Antibody variants against a helical site on a ribbon-helix-helix protein

The site on this Rhizobium/Agrobacterium ribbon-helix-helix domain-containing protein poses a problem of mixed chemistry. Its helices place nonpolar side chains beside polar and charged ones, so an antibody must cover hydrophobic surface while supplying partners for the groups it removes from water.

Target sequence: MEEHFPNQRDEPLTSEDLSVCNHVLDDLCARMGITDNETVARLASIIIELYRQGVHEPEQLKLLAGATRDDPDA

Starting antibody Fv: VH: QVQLVQSGAEVKKPGASVKVSCKASGYTFTDHKINWMRQAPGQGLEWMGWISPGNGIATYADKFQGRVTFTLDTSISTAYMELSRLRSDDTAVYYCARIDYDTSGFAYWGQGTLVTVSS VL: DVVMTQSPLSLPVTLGQPASISCRSSQSVLFPLGLERLHWYLQKPGQSPQLLIYLVDNRLSGVPDRFSGSGSGTDFTLKISRVEAEDVGVYYCMQKYFTRYTFGQGTKLEIK

A model of the two together, with the target as the first chain:
Amino acid sequence: MEEHFPNQRDEPLTSEDLSVCNHVLDDLCARMGITDNETVARLASIIIELYRQGVHEPEQLKLLAGATRDDPDA
Amino acid sequence: QVQLVQSGAEVKKPGASVKVSCKASGYTFTDHKINWMRQAPGQGLEWMGWISPGNGIATYADKFQGRVTFTLDTSISTAYMELSRLRSDDTAVYYCARIDYDTSGFAYWGQGTLVTVSS
Amino acid sequence: DVVMTQSPLSLPVTLGQPASISCRSSQSVLFPLGLERLHWYLQKPGQSPQLLIYLVDNRLSGVPDRFSGSGSGTDFTLKISRVEAEDVGVYYCMQKYFTRYTFGQGTKLEIK
């Protein structure tokens, strides 16, 4: 079986893609008051994963990434 | 066009406090953080922190934690930086600045406010 | 945390000659997004700083093409192909690391 497709999740993001993610990360950190590096890094990972899954609209990224971060143990 | 206009020069004695204002225009004030920098005479730029006008949350550089406070008056699109327990080495030009969305760099700077701390 | 080290700190240049300024970061500029948030500013005498180069190698509109930026990871360079009198001032690199900004110490460019 082992057809290996390029998985879109694993393809390098372009600088344009990363700029969208950067704006979303910055805005979300400001809105949520997130300043510690560990939480920022986790949020960045969530945003990148959502983007790779095809969520490219900035407001949708903010909504979904904000909701995903909400964990009692965080 | 985005503008940041700061309050005028201040002369203070050691131990006093100073409050510098930064009035923003040409954009939606609550959409963008205000950053504060300073520059001592003949020295480089130092980032002091930022405040988000949308929720009032601030981050301070470690060097200034405990002495600096950022506040806002959103009704007049104005940010404030207050530095307490002033020392002579706080003599500097203080700047407010805003990130430009497209470049992610500080494209918009206030004109600077000289604060002189001397006895 | 992050330290940005510029070299040289003082750069006297003969008018019309090239100039090169180095900026080294103690932490990779790529983290956390893979976008290199490294910028160059010029502060002319008596003025506020002005953005010159953004995201490593992009000239801001209106910046002459004699200015160029390059580098990756931790090592970055600003070059001026032919220095003009209006280029006098202090050049700063700056990195955004997570939610914080750090400037280099500055490089004072003077005409000798």

All structures and binding effects described here are computed estimates that only experiment could confirm. Antibody residues are marked HC (heavy chain) or LC (light chain) and numbered sequentially along each chain; unmarked residues belong to the target. Each variant is made from, and compared with, the baseline, meaning the best design so far.

(1) HC S52, in CDR-H2, only grazes A30. With the mutation S to F at position 52, predicted affinity increases greatly. The ring lies against A30 and R31, probably burying surface that serine is too short to cover. This variant becomes the baseline.

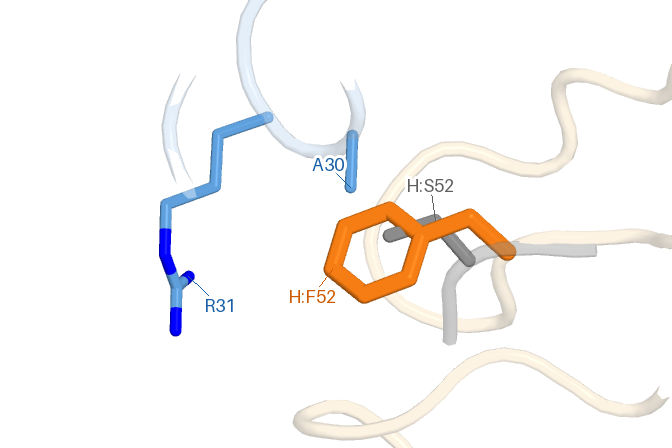
HC S to F at position 52 beside A30 and R31, with the old side chain gray, the new one orange and target residues blue. The close-ups each come from a single predicted structure, whose polar contacts are dashed; some don't hold up in repeat predictions, and the text doesn't count them.

(2) HC S to F at position 104 replaces a hydrogen-bond partner of N22, while LC D to S at position 57 alters a residue with no stable contact. The pair ranks better and is carried forward. HC F104 spreads over S19, N22 and H23, whereas LC S57 still makes no lasting contact. The added packing is a plausible cause, although neither mutation is tested alone.

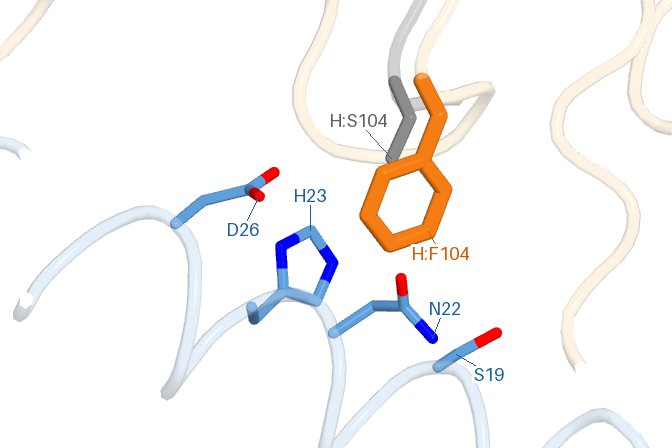
HC S to F at position 104, with S19, N22, H23 and D26.

(3) HC N55 hydrogen-bonds to the backbone of A30 and R31, and HC I57 rests on G33. Mutating N to Q at position 55 and I to S at position 57 leaves predicted affinity about level, and the baseline stands. HC Q55 lies against R31, while HC S57 bonds to the A30 backbone, perhaps compensating for the lost bonds.

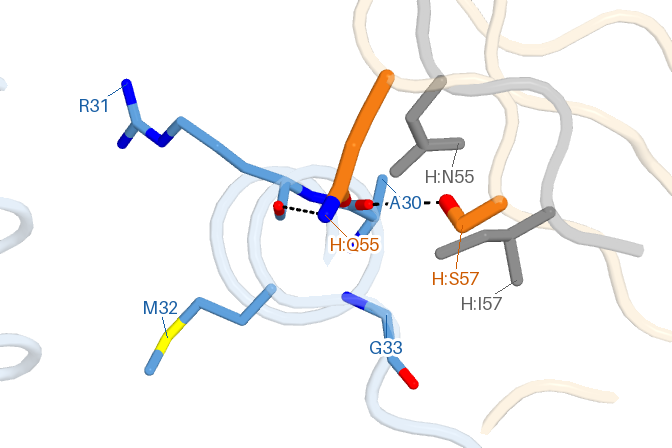
HC N to Q at position 55 and I to S at position 57, with A30 through G33.

(4) HC Y to L at position 101 accompanies LC G to W at position 34. The tyrosine touches H23 and bonds to it through its own backbone; the glycine scarcely reaches L18. The variant ranks about the same and is not kept. Leucine preserves both H23 interactions, tryptophan reaches L13, L18, I48 and R52, and the LC L33 backbone gains a bond to N22. The contacts do not explain why this larger footprint brings no advantage.

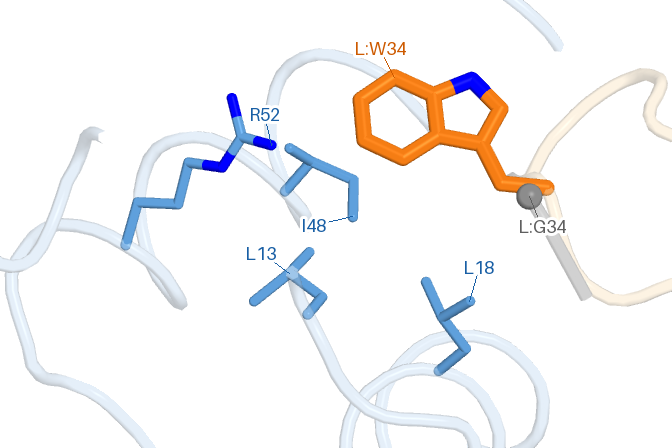
LC G to W at position 34, with L13, L18, I48 and R52.

(5) HC F to W at position 52 enlarges the ring on A30 and R31, and LC L to S at position 35 shortens a side chain lying on L18 and N22. Predicted affinity decreases sharply. The complex cannot be modelled reliably, so crowding by tryptophan and loss of leucine packing remain conjectures.

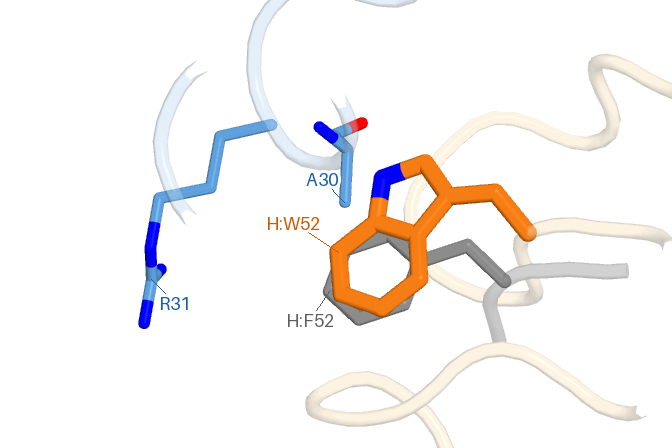
HC F to W at position 52, with A30 and R31.

(6) In the LC, L to W at position 35 changes that same contact with L18 and N22, and Y to Q at position 97 replaces a ring that brushes N37. Together they are computed to be unfavorable. Tryptophan adds S19 to the leucine's contacts and LC R37 settles against N22, but glutamine has no steady partner. Either the indole fits poorly or the lost tyrosine may have supported its loop.

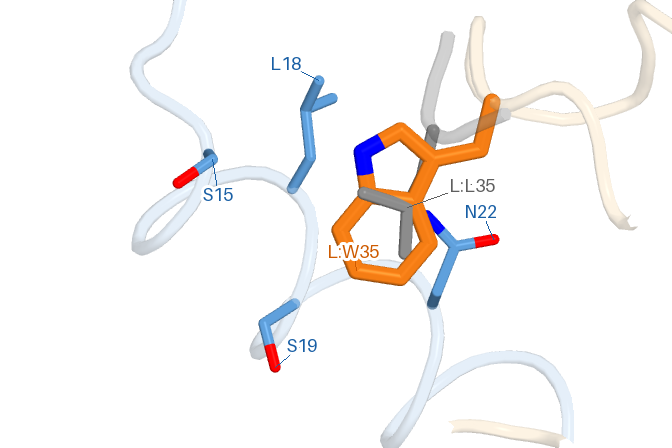
LC L to W at position 35, with S15, L18, S19 and N22.

(7) HC I to F at position 57 is paired with LC F to G at position 98. The isoleucine contacts G33, and the outgoing phenylalanine covers N37, V40 and A41. The combination is expected to help, and both mutations enter the baseline. HC F57 spans G33 and T35. LC G98 hardly meets the target and LC T99 loses its bond to the T35 backbone, but LC F31 now reaches N37 and A41, and LC P32 reaches L25. Removing a ring may let CDR-L1 settle closer, though the two contributions cannot be separated.

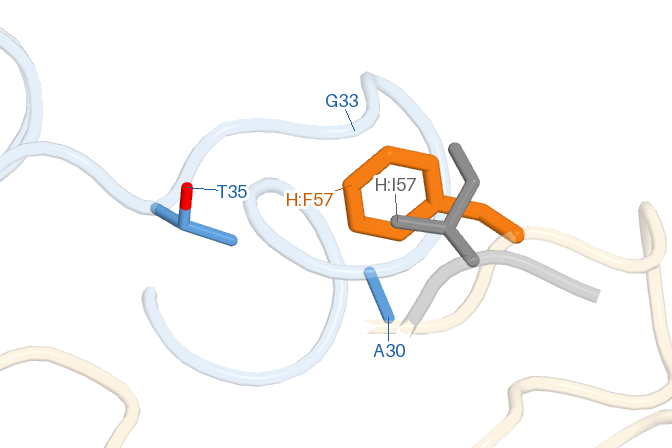
HC I to F at position 57, with A30, G33 and T35.

(8) HC N to F at position 55 replaces the amide bonded to the A30 and R31 backbone, while LC G to Q at position 98 adds a side chain where glycine skims N37 and V40. This variant ranks far worse. Phenylalanine lies on R31 without those bonds, glutamine contacts N37 and V40, and LC F31 loses N37. Unsatisfied backbone groups, renewed crowding, or both could be responsible.

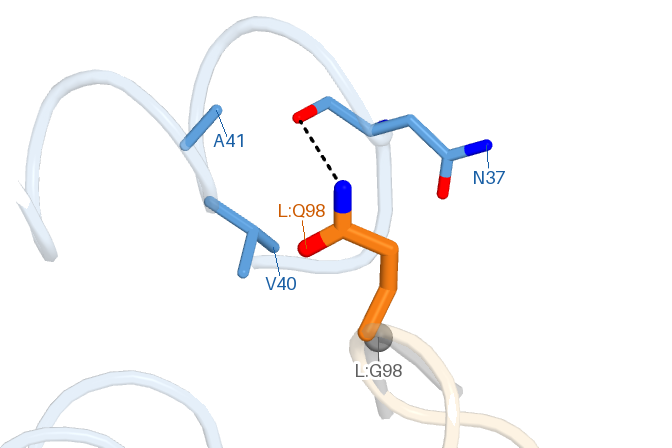
LC G to Q at position 98, with N37, V40 and A41.

(9) In the HC, W to P at position 50 removes a ring now resting on A30, and F to R at position 104 removes another from S19, N22 and H23. The pair is expected to hurt considerably. Arginine touches H23 and forms a salt bridge with D26, but proline makes no stable contact, HC F57 loses T35 and HC Y101 loses D26. The new charge pair apparently cannot offset the lost packing, and proline may also distort its strand.

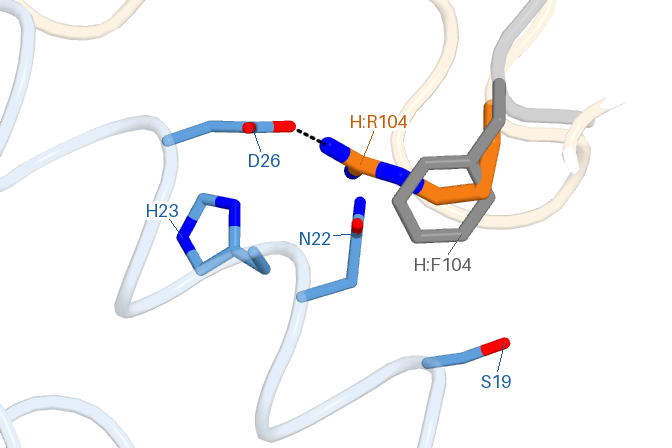
HC F to R at position 104, with S19, N22, H23 and D26.

(10) HC F to H at position 104 changes the ring over S19, N22 and H23, and LC Y to F at position 97 changes the one grazing N37. Predicted affinity is essentially unchanged, so neither is retained. Histidine both packs against and hydrogen-bonds to S19 and H23, while phenylalanine meets N37 more fully. Polar bonds may be substituting for some hydrophobic burial.

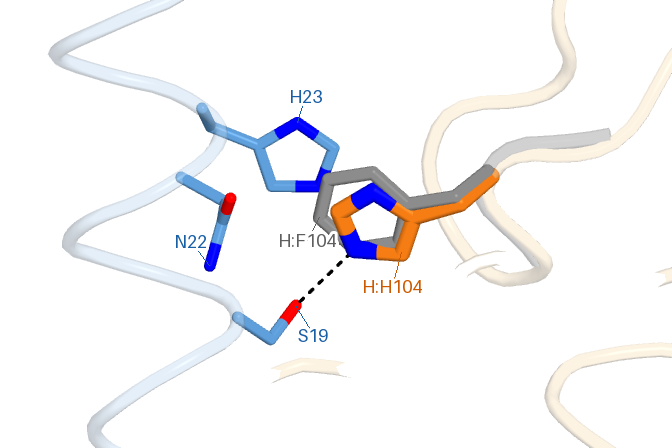
HC F to H at position 104, with S19, N22 and H23.

(11) HC K33 contacts A30, and in the current baseline HC Y101 lies against H23 and D26, hydrogen-bonding to the latter. K to S at position 33 with Y to D at position 101 is computed to be roughly neutral, leaving the baseline in place. Serine barely reaches A30, aspartate touches H23 and bonds to it through its backbone, and LC R37 regains a bond to N22. These bonds may balance the losses.

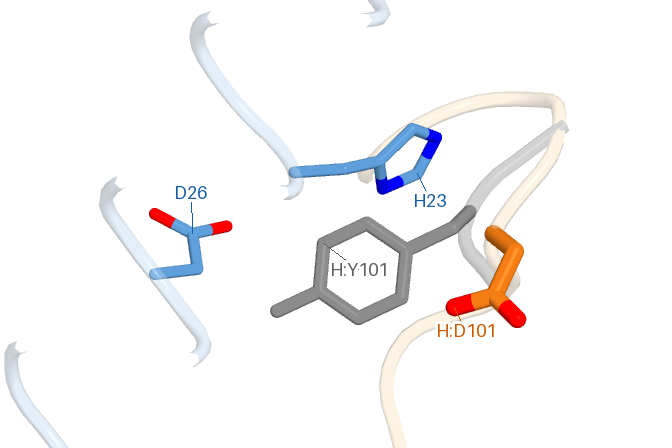
HC Y to D at position 101, with H23 and D26.

(12) HC T to P at position 59 alters a contact with T35, and LC L to V at position 33 shortens a side chain nestled among C21, N22, L25, A44 and I48. The variant ranks level with the baseline and is set aside. Proline keeps T35, and valine keeps C21, N22 and I48, which suggests that partial coverage of this patch suffices.

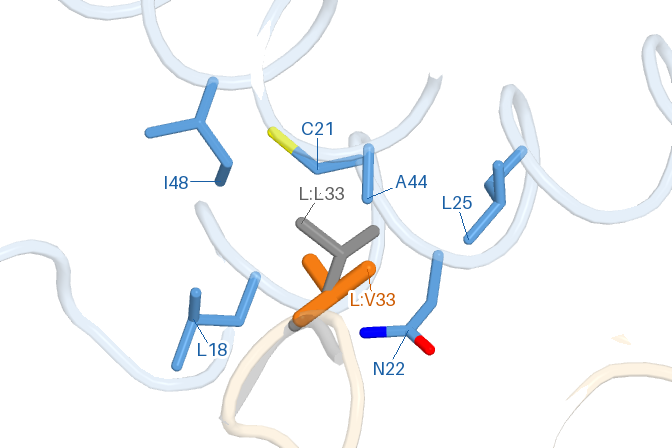
LC L to V at position 33, with L18, C21, N22, L25, A44 and I48.

(13) HC F to Y at position 57 adds a hydroxyl to the ring on G33 and T35, while LC Y to T at position 97 replaces a marginal neighbor of N37. The result is computed to be strongly unfavorable. Both new residues keep the old contacts, yet HC W50 loses A30, HC Y101 its bond to D26, and LC F31 its contact with N37. The damage seems indirect and could stem from either mutation.

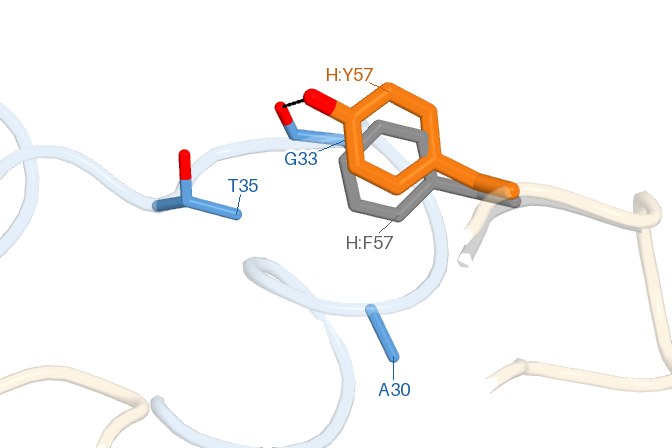
HC F to Y at position 57, with A30, G33 and T35.

(14) HC F to S at position 57 takes the ring off G33 and T35, and LC R to T at position 37 removes a salt bridge to D26. Predicted affinity decreases. Serine only skims A30 and G33, threonine finds no stable partner, and neighboring HC contacts shift. Lost packing and lost charge pairing may both contribute.

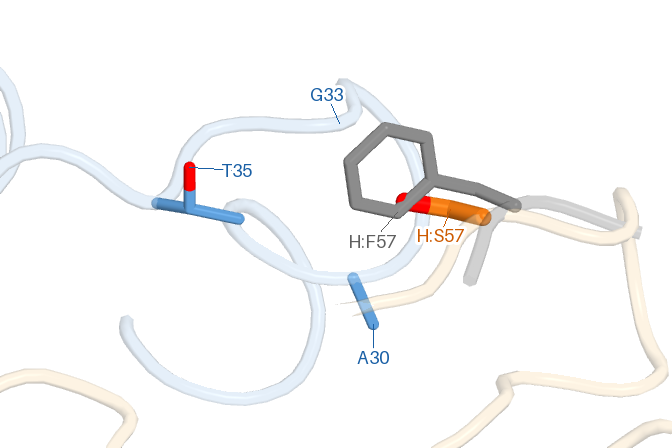
HC F to S at position 57, with A30, G33 and T35.

(15) HC Y to F at position 101, made alone, removes the hydroxyl from the residue that contacts H23 and bonds to D26. It is expected neither to help nor to hurt, and is not adopted. Phenylalanine lies on H23 and bonds to it through its backbone, LC R37 bonds to N22, and HC K33 leaves A30. The tyrosine's bond to D26 therefore appears replaceable.

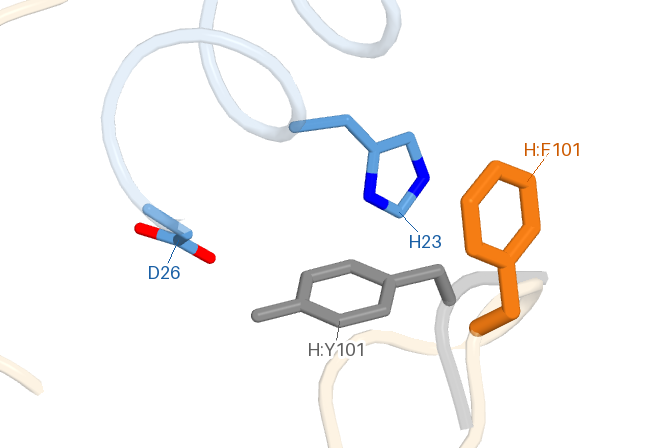
HC Y to F at position 101, with H23 and D26.

(16) HC Y to D at position 101, now by itself, exchanges the ring against H23 and D26 for a carboxylate. The ranking hardly moves, and the baseline holds. The contacts match those of the phenylalanine variant. Since leucine, phenylalanine and aspartate all bond to H23 through the backbone, side-chain identity probably matters little here.

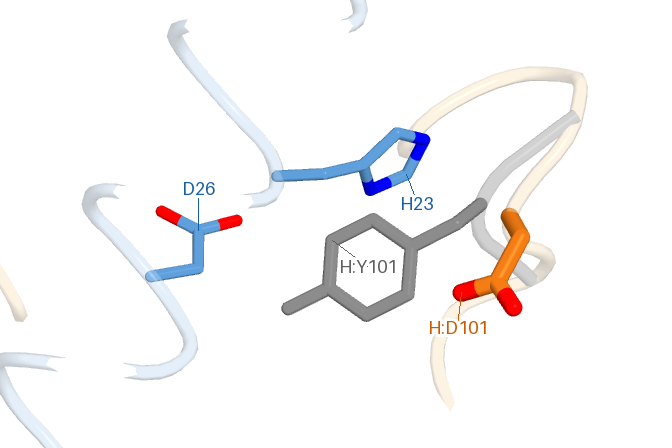
The single mutation HC Y to D at position 101, with H23 and D26.

The best design overall is variant 7, which ranks far better than the start and has a confidently predicted interface. It carries HC S to F at positions 52 and 104, HC I to F at position 57, LC D to S at position 57 and LC F to G at position 98.

Final sequence: VH: QVQLVQSGAEVKKPGASVKVSCKASGYTFTDHKINWMRQAPGQGLEWMGWIFPGNGFATYADKFQGRVTFTLDTSISTAYMELSRLRSDDTAVYYCARIDYDTFGFAYWGQGTLVTVSS VL: DVVMTQSPLSLPVTLGQPASISCRSSQSVLFPLGLERLHWYLQKPGQSPQLLIYLVSNRLSGVPDRFSGSGSGTDFTLKISRVEAEDVGVYYCMQKYGTRYTFGQGTKLEIK

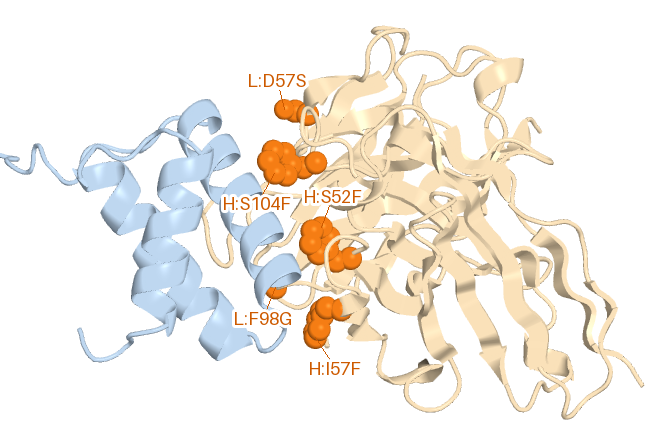
The final complex, with the target pale blue, the antibody pale orange and side chains that differ from the start as orange spheres.

Against this target, the predictions favor flat rings over the helix and its adjoining loop. The clearest case is phenylalanine at HC 52, on A30 and R31. Paired mutations also support phenylalanine at HC 57, on G33 and T35, phenylalanine or histidine at HC 104, near S19 and H23, and glycine at LC 98. The favored interface retains HC W50 on A30, the HC N55 amide on the target backbone, aliphatic residues at LC 33 and 35, and the positive charges of LC R37 and LC K96 beside D26. HC 101 tolerates varied side chains.

The predictions disfavor combinations that introduce proline at HC 50 with arginine at HC 104, enlarge HC F52 or HC F57, put phenylalanine at HC 55, or remove LC L35, LC R37 or the ring at LC 97, although none of these liabilities is isolated. A larger contact surface does not by itself raise predicted affinity.